# Shaping a minibinder for a DUF1798 family protein

Target, a DUF1798 family protein from Pontibacillus: MNGLESTVQQLSLEMKEQVDTLYDRFFSQEGKPEVNDRTFFTYMKEETNPIFDLNNRWAGAVEEFLAAYPGGPVYPPQIKNTKENMELVILHSYYIDVPKKRYMELYQSIHYVVNQVLDKYVEVQGSNQ

Starting minibinder, 63 residues: ITDREFKKALLKFLLGRMKDSEDARKEFERKRDEAIRESASPEEALEEILIAAMKIVKKLRNQ

Folding the sequences together gives this model.
């Protein structure tokens, strides 16, 4: 197992944990901050930056992994789409509401693709034995 | 991520919230042009543009 494969596994598991945490936040009644100025930028960036950073690192690592192990069933366009869906889920969980149905569509799409990446990881591990 | 990358992501998100309101988009364009004209740097302009977008989107949500 090389460093890229271990990184893909670790970051994919972290993505699943974070999207579940974002889901819990979205459906909670804890309310969002009522700040609409420069203080809000600082708050939002500090609160969401680790999750944006994780998402960026995940997408980059997975794109590299899929280039090394082509042939599907998960492909780079799905990774780009999942990165964008995660950005929406972050902001809908911390800032601006969205209908629950739309949130669930984004949430389920993220899990679907991340699970496909983890399945690919397992297949690659089996082939390297 | 960098401050600039975060602010661009947030702006993209806010513009998506305006896509069905021509009045909101025109108001945003006026505020954007004003911010570019009056700000001392591109970074200052981006921040003022974001604040304007946030106010416009808040007003749309209250309608």
């Amino acid at each position: 197992m090389n460093g890229l494969e271990s990184t893909v596994q670790q970051l994919s598991l972290e993505m699943k944990e974070q999207v579940d945490t974002l889901y819990d936040r979205f459906f909670s009644q804890e309310g969002k901050p009522e700040v609409n100025d420069r203080t809000f930028f600082t708050y939002m960036k500090e609160e969401t930056n680790p999750i944006f950073d994780l998402n960026n690192r995940w997408a980059g690592a997975v794109e590299e992994f899929l280039a090394a192990y082509p042939g599907g069933p998960v492909y780079p366009p799905q990774i780009k789409n999942t990165k964008e869906n995660m950005e929406l889920v972050i902001l809908h969980s911390y800032y601006i509401d969205v209908p629950k149905k739309r949130y669930m569509e984004l949430y389920q799409s993220i899990h679907y693709v991340v699970n496909q990446v983890l399945d690919k990881y397992v297949e690659v591990q089996g082939s390297n034995q | 991520i960098t401050d600039r990358e975060f602010k661009k992501a947030l702006l993209k998100f806010l513009l998506g919230r305006m896509k069905d309101s021509e009045d909101a988009r025109k108001e945003f364009e006026r505020k954007r042009d004003e911010a570019i004209r009056e700000s001392a740097s591109p970074e200052e302009a981006l921040e003022e543009i974001l604040i304007a977008a946030m106010k416009i989107v808040k007003k749309l949500r209250n309608q």

The site is mostly helical. Target F41, F52, L88, L91 and Y95 offer nonpolar surface, alongside positively charged R38 and K45. The binder meets it mainly through helices 1 and 3.

All structures and binding effects here are computed, not measured. Each variant is built on and compared with the template, the best design so far, and its edits carry forward only if it does better.

## The helical contact face

Binder L14 rests against target Y95, while binder E47 touches target F41 and forms a salt bridge with R38. What is L14V/E47L likely to do to binding?

Prediction: Likely diminish it. No reliable bound structure emerges, so contacts cannot explain the loss.

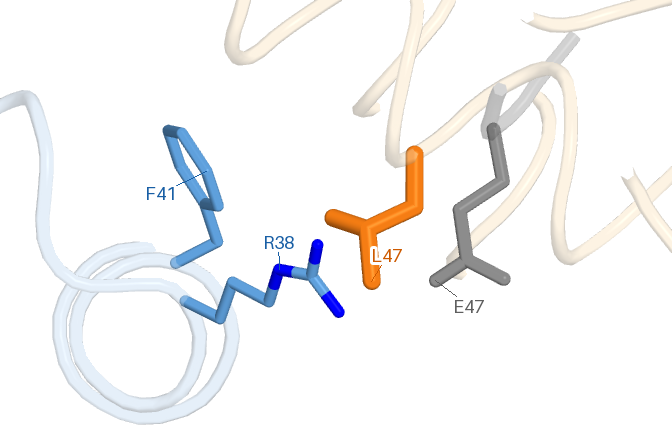
E47L beside target R38 and F41, with the old side chain gray, the new one orange and target residues blue. Dashes in these pictures mark polar contacts in a single prediction; the text follows the consensus of the predictions, so the two can differ.

Binder A9 grazes target L91, and binder I51 lies against target R38 and F41. Does A9I/I51F strengthen binding?

Prediction: Yes, greatly, and this becomes the template. I9 reaches target F52 and E87, while F51 keeps the isoleucine's partners. The larger side chains probably fill the interface better, though their contributions cannot be separated.

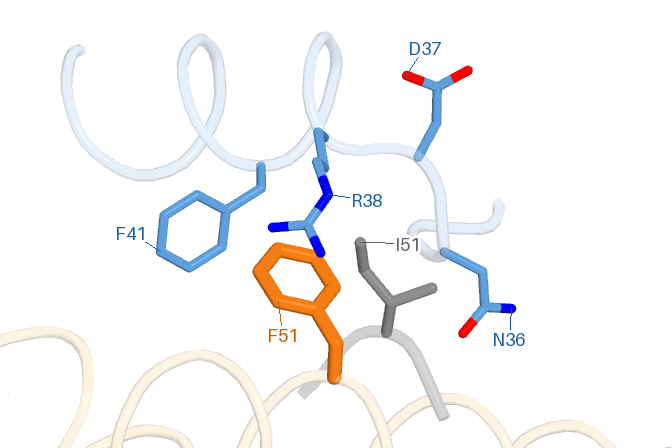
I51F beside target R38 and F41.

Binder F6 nestles among target F41, K45 and F52, and binder L50 also meets F41. Is F6V/L50V likely to hurt the interaction?

Prediction: Yes, badly. The binder cannot be placed with confidence, perhaps because valine is too small to replace the ring at position 6.

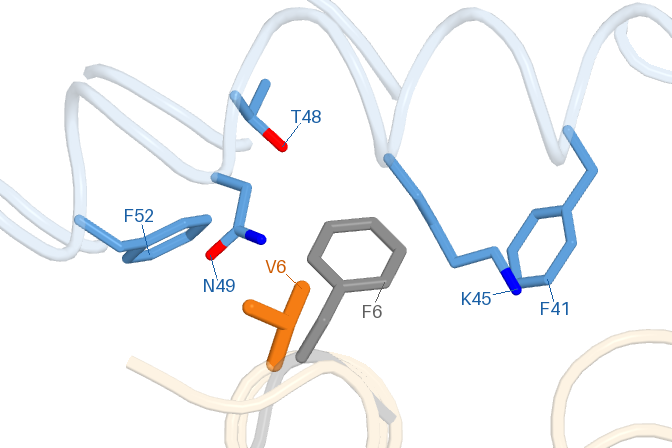
F6V among target F41, K45 and F52.

Binder D3 pairs with the charge of target K45, and binder F51 lies on target R38 and F41. What happens to affinity with D3Q/F51W?

Prediction: It falls sharply. Q3 touches K45 without a salt bridge, and W51 spreads onto target N36 and D37. Binder K12 also loses its bridge to target E84, so poorer charge pairing may contribute.

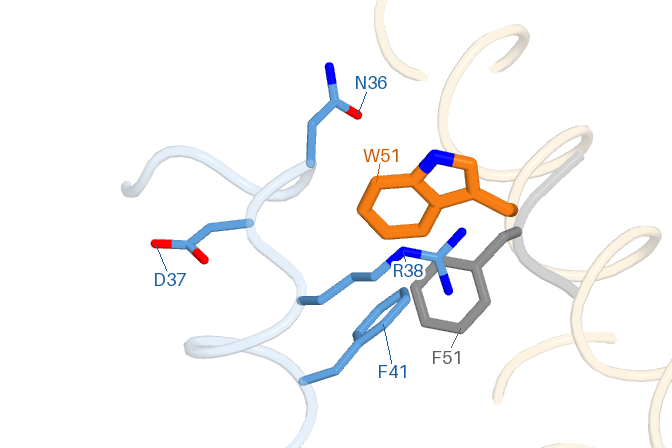
F51W beside target N36, D37, R38 and F41.

Binder K12 bridges to target E84, while binder F13 sits among target L88, L91, H92, Y95 and I96. Which way does binding move with K12R/F13Q?

Prediction: Steeply downward. R12 switches to target E87, and Q13 retains only the leucines. A polar amide probably covers this patch poorly.

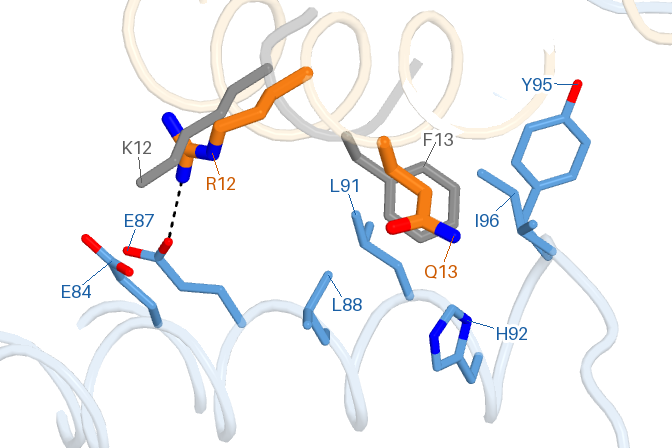
K12R/F13Q near target E84, E87, L88, L91 and Y95.

Binder E47 pairs with target R38, and binder K55 skims target N36. What is E47N/K55M likely to do to binding?

Prediction: Likely weaken it. Neither new residue holds a lasting contact, and binder F51 loses target F41, suggesting a looser fit along helix 3.

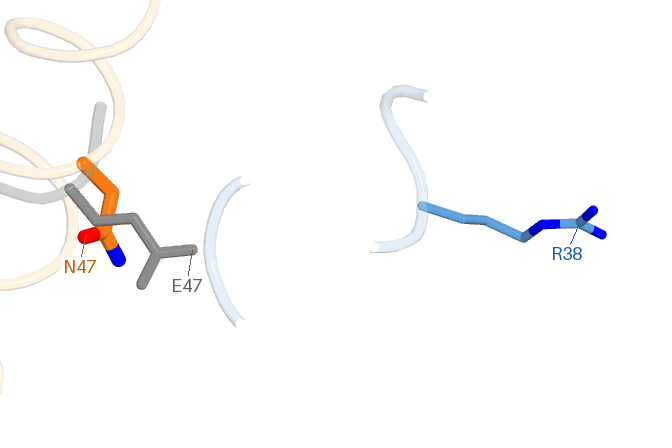
E47N beside target R38.

Binder F6 contacts target F41, K45 and F52, and binder K58 leans on target N36. Does F6W/K58R strengthen binding?

Prediction: No, it gets much weaker. W6 adds target M44 and a hydrogen bond to T48, and R58 pairs with target D37. Binder K12 loses target E84, however, so the bulkier ring may shift helix 1.

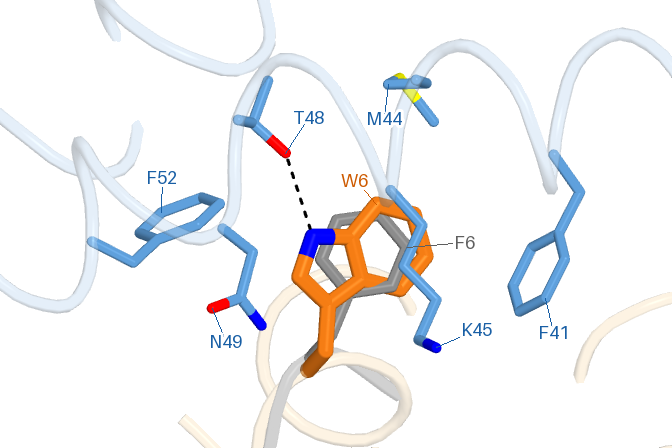
F6W among target F41, M44, K45, T48 and F52.

Binder D3 and F6 both meet target K45, with F6 also against target F41 and F52. Is D3Y/F6L likely to hurt the interaction?

Prediction: Yes, severely. No dependable bound arrangement appears. Losing the charge at position 3, the ring at 6, or both could be responsible.

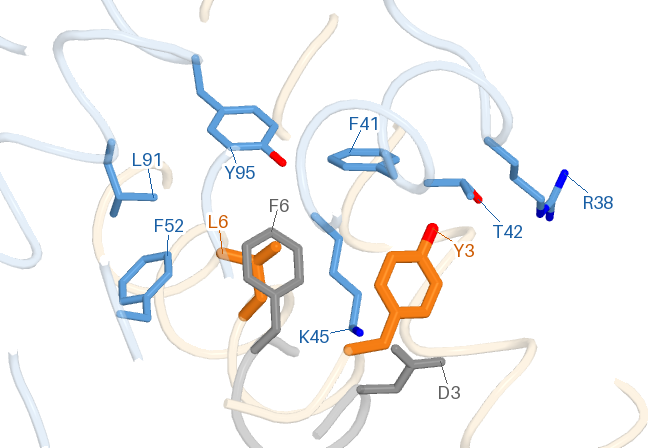
D3Y/F6L near target F41, K45 and F52.

Binder F13 occupies the patch around target L91 and H92, and binder L14 touches target Y95. What happens to affinity with F13Y/L14E?

Prediction: It falls. Y13 hydrogen-bonds to H92 but loses target I96, and E14 hydrogen-bonds to Y95. These bonds may not repay the cost of taking polar groups out of water.

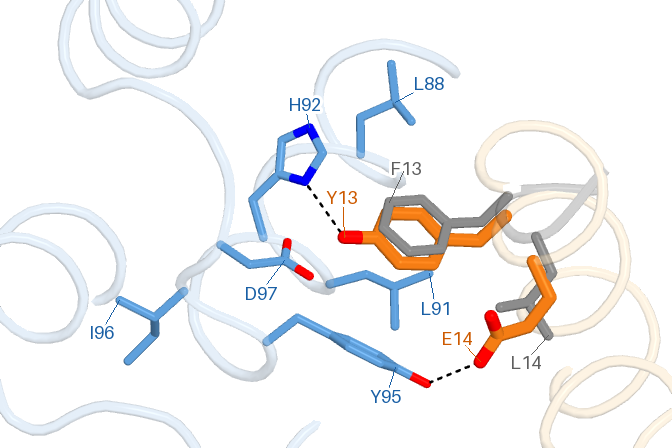
F13Y/L14E beside target H92, Y95 and I96.

Binder I9 meets target F52 and E87, and binder F51 meets target R38 and F41. Which way does binding move with I9M/F51Y?

Prediction: Far downward. M9 keeps the same partners, but Y51 loses F41 and binder L10 loses target L91. Methionine's flexibility or tyrosine's hydroxyl may disturb the nonpolar fit.

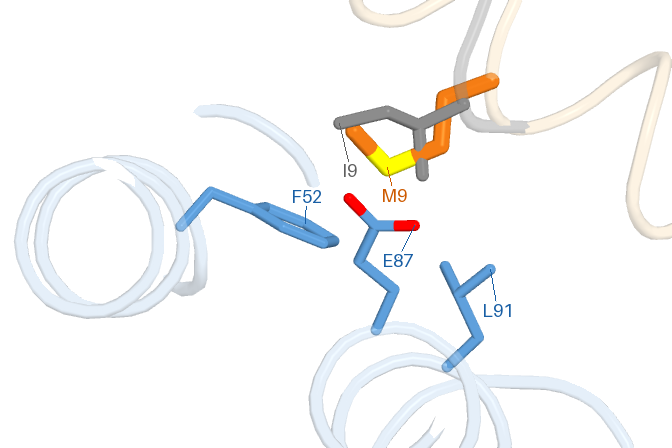
I9M beside target F52, E87 and L91.

## The N-terminus and the helices behind it

Binder I1 touches target F52 and D53, and its backbone hydrogen-bonds to target N49. Binder E47 pairs with target R38. What is I1V/E47Q likely to do to binding?

Prediction: Likely little, so the template stays. V1 adds a backbone bond to D53, while Q47 disengages. The lost salt bridge seems either dispensable or offset by that gain.

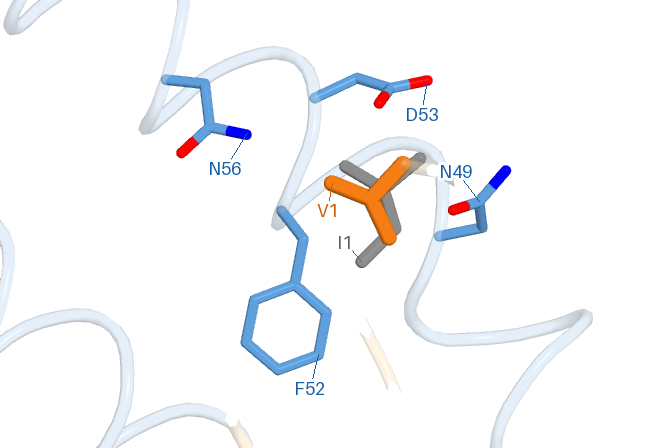
I1V beside target N49, F52 and D53.

Binder I1 sits by target N49, F52 and D53, and binder L10 among target F41, L91 and Y95. Does I1S/L10N strengthen binding?

Prediction: No, it weakens greatly. S1 only brushes N49, and N10 hydrogen-bonds to Y95 but loses L91. Reduced hydrophobic contact is a likely cause.

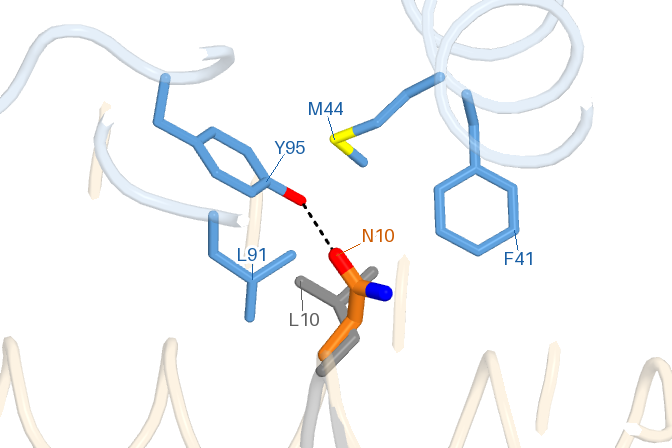
L10N among target F41, M44, L91 and Y95.

Binder I1 rests on target F52 and D53, and binder K12 pairs with target E84. Is I1Y/K12F likely to hurt the interaction?

Prediction: Yes, a great deal. Y1 hydrogen-bonds to target E87, but F12 finds no stable partner and binder L10 loses target L91 and Y95. The missing salt bridge and looser packing may both matter.

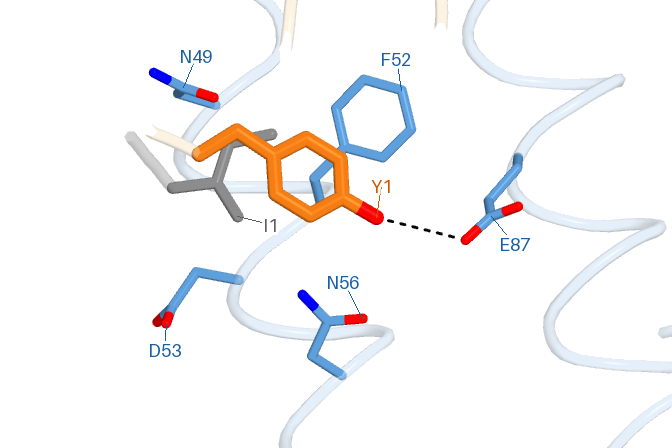
I1Y near target N49, F52 and E87.

Binder R17 scarcely reaches target H92, and binder L50 lies against target F41. What happens to affinity with R17L/L50V?

Prediction: It rises, and this becomes the template. L17 settles on target I96, V50 only grazes F41, and binder M54 gains target Y95. Leucine plausibly suits the nonpolar I96, though neither edit is tested alone.

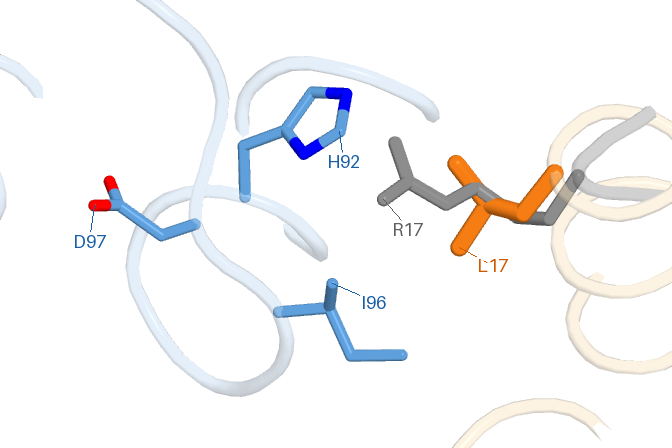
R17L beside target H92, I96 and D97.

Binder L10 now contacts target F41, M44, L91 and Y95, while binder E22, in helix 2, has no regular target partner. Which way does binding move with L10F/E22P?

Prediction: Downward. F10 keeps those neighbors and P22 gains none, but binder F13 loses Y95. The new ring may crowd F13, or proline may destabilize helix 2.

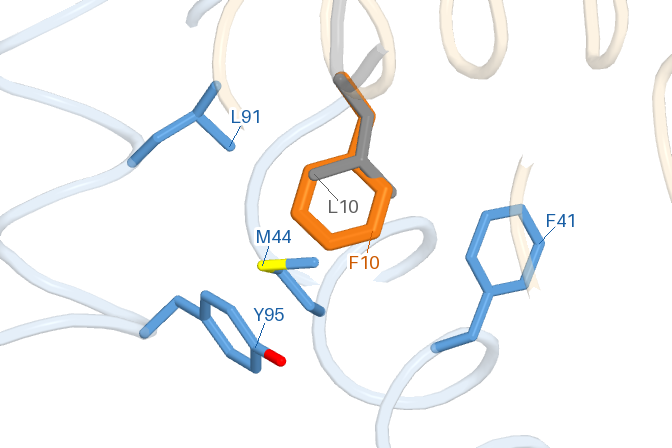
L10F among target F41, M44, L91 and Y95.

Binder I1 meets target N49 and F52, and binder F13 spans target L88, L91, H92, Y95 and I96. What is I1L/F13G likely to do to binding?

Prediction: Likely diminish it greatly. L1 loses the backbone bond to N49, and G13 hardly reaches the target leucines. Glycine probably leaves a cavity and may loosen helix 1.

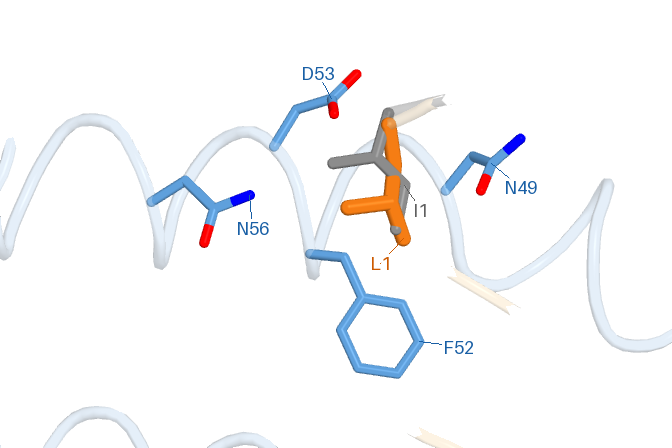
I1L beside target N49 and F52.

Binder I1 contacts target N49 and F52, and binder K55 now skims target D37. Does I1M/K55G strengthen binding?

Prediction: No, it stays about the same, and the template stands. M1 keeps those contacts and adds a backbone bond to target D53. G55 has no steady partner, but the lysine apparently contributes little.

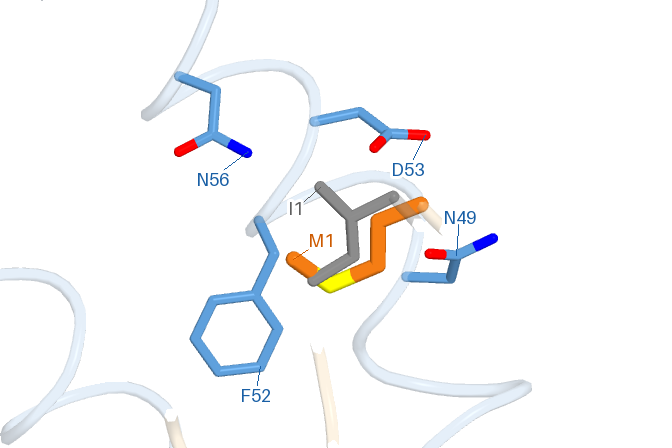
I1M beside target N49, F52 and D53.

Binder I1 lies against target F52, and binder M54 against target Y95. Is I1Y/M54A likely to hurt the interaction?

Prediction: Yes, it likely does. Y1 adds target K45, D53 and N56, but A54 nearly loses Y95, and binder F6 and K7 lose target F41. Gains at the tip may come at the center's expense.

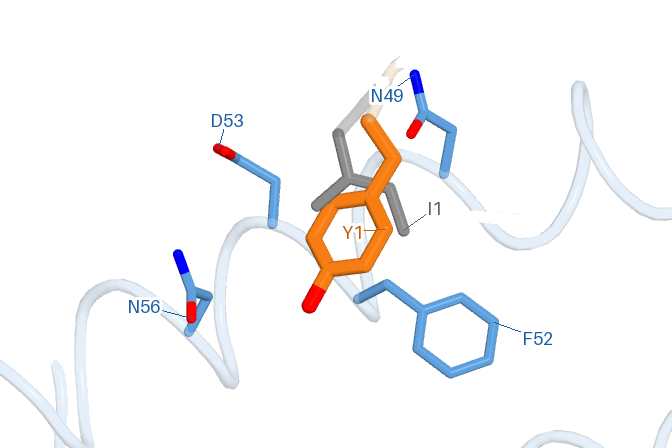
I1Y beside target N49, F52, D53 and N56.

Binder D3 pairs with target K45, and binder L10 fits among target F41, M44, L91 and Y95. What happens to affinity with D3L/L10W?

Prediction: It drops sharply. L3 touches K45 without pairing charges, W10 adds target F40, and binder M54 loses Y95. The lost bridge, crowding by tryptophan, or both may explain it.

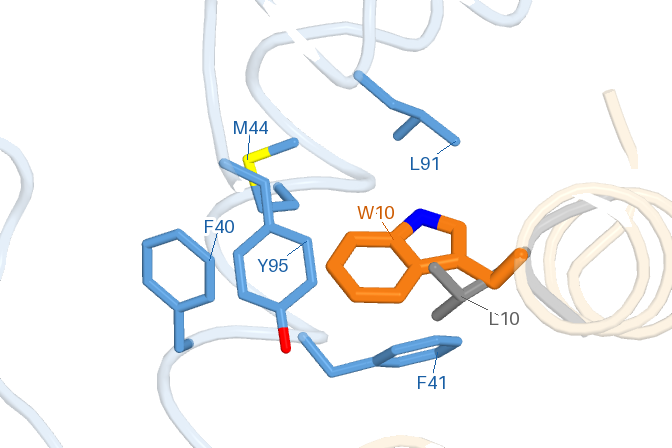
L10W among target F40, F41, M44, L91 and Y95.

## The whole interface

The best design carries A9I/R17L/L50V/I51F and is predicted to bind far better than the start: ITDREFKKILLKFLLGLMKDSEDARKEFERKRDEAIRESASPEEALEEIVFAAMKIVKKLRNQ

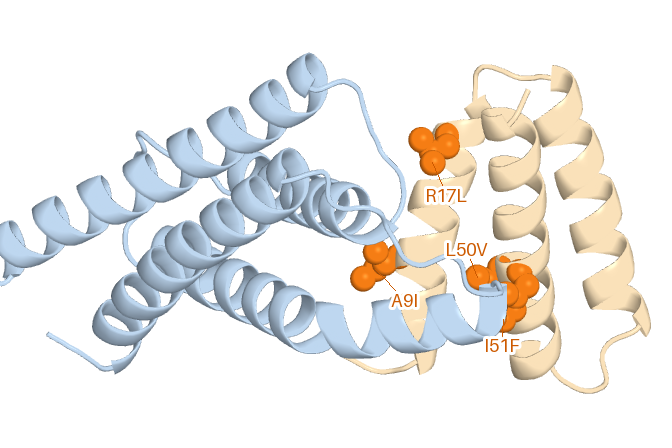
The final complex, with the target pale blue, the binder pale orange and side chains that differ from the start as orange spheres.

The predictions favor a closely fitted nonpolar face. On the binder, that means phenylalanine at 6 and 51 around target F41, and at 13 against target L88, L91 and Y95. It also means medium aliphatic side chains: isoleucine at 9 for target F52, and leucine at 10, 14 and 17 along target L91, Y95 and I96. Around this face, they favor keeping binder M54 and the salt bridges from binder D3 to target K45 and from binder K12 to target E84. Binder positions 1 and 55 appear more forgiving.

Because the edits come in pairs, these preferences are inferences. The computed results argue against shrinking binder F6 or F13, enlarging L10, putting tryptophan at 6 or 51, or adding polar groups to the nonpolar face, even where they form new hydrogen bonds.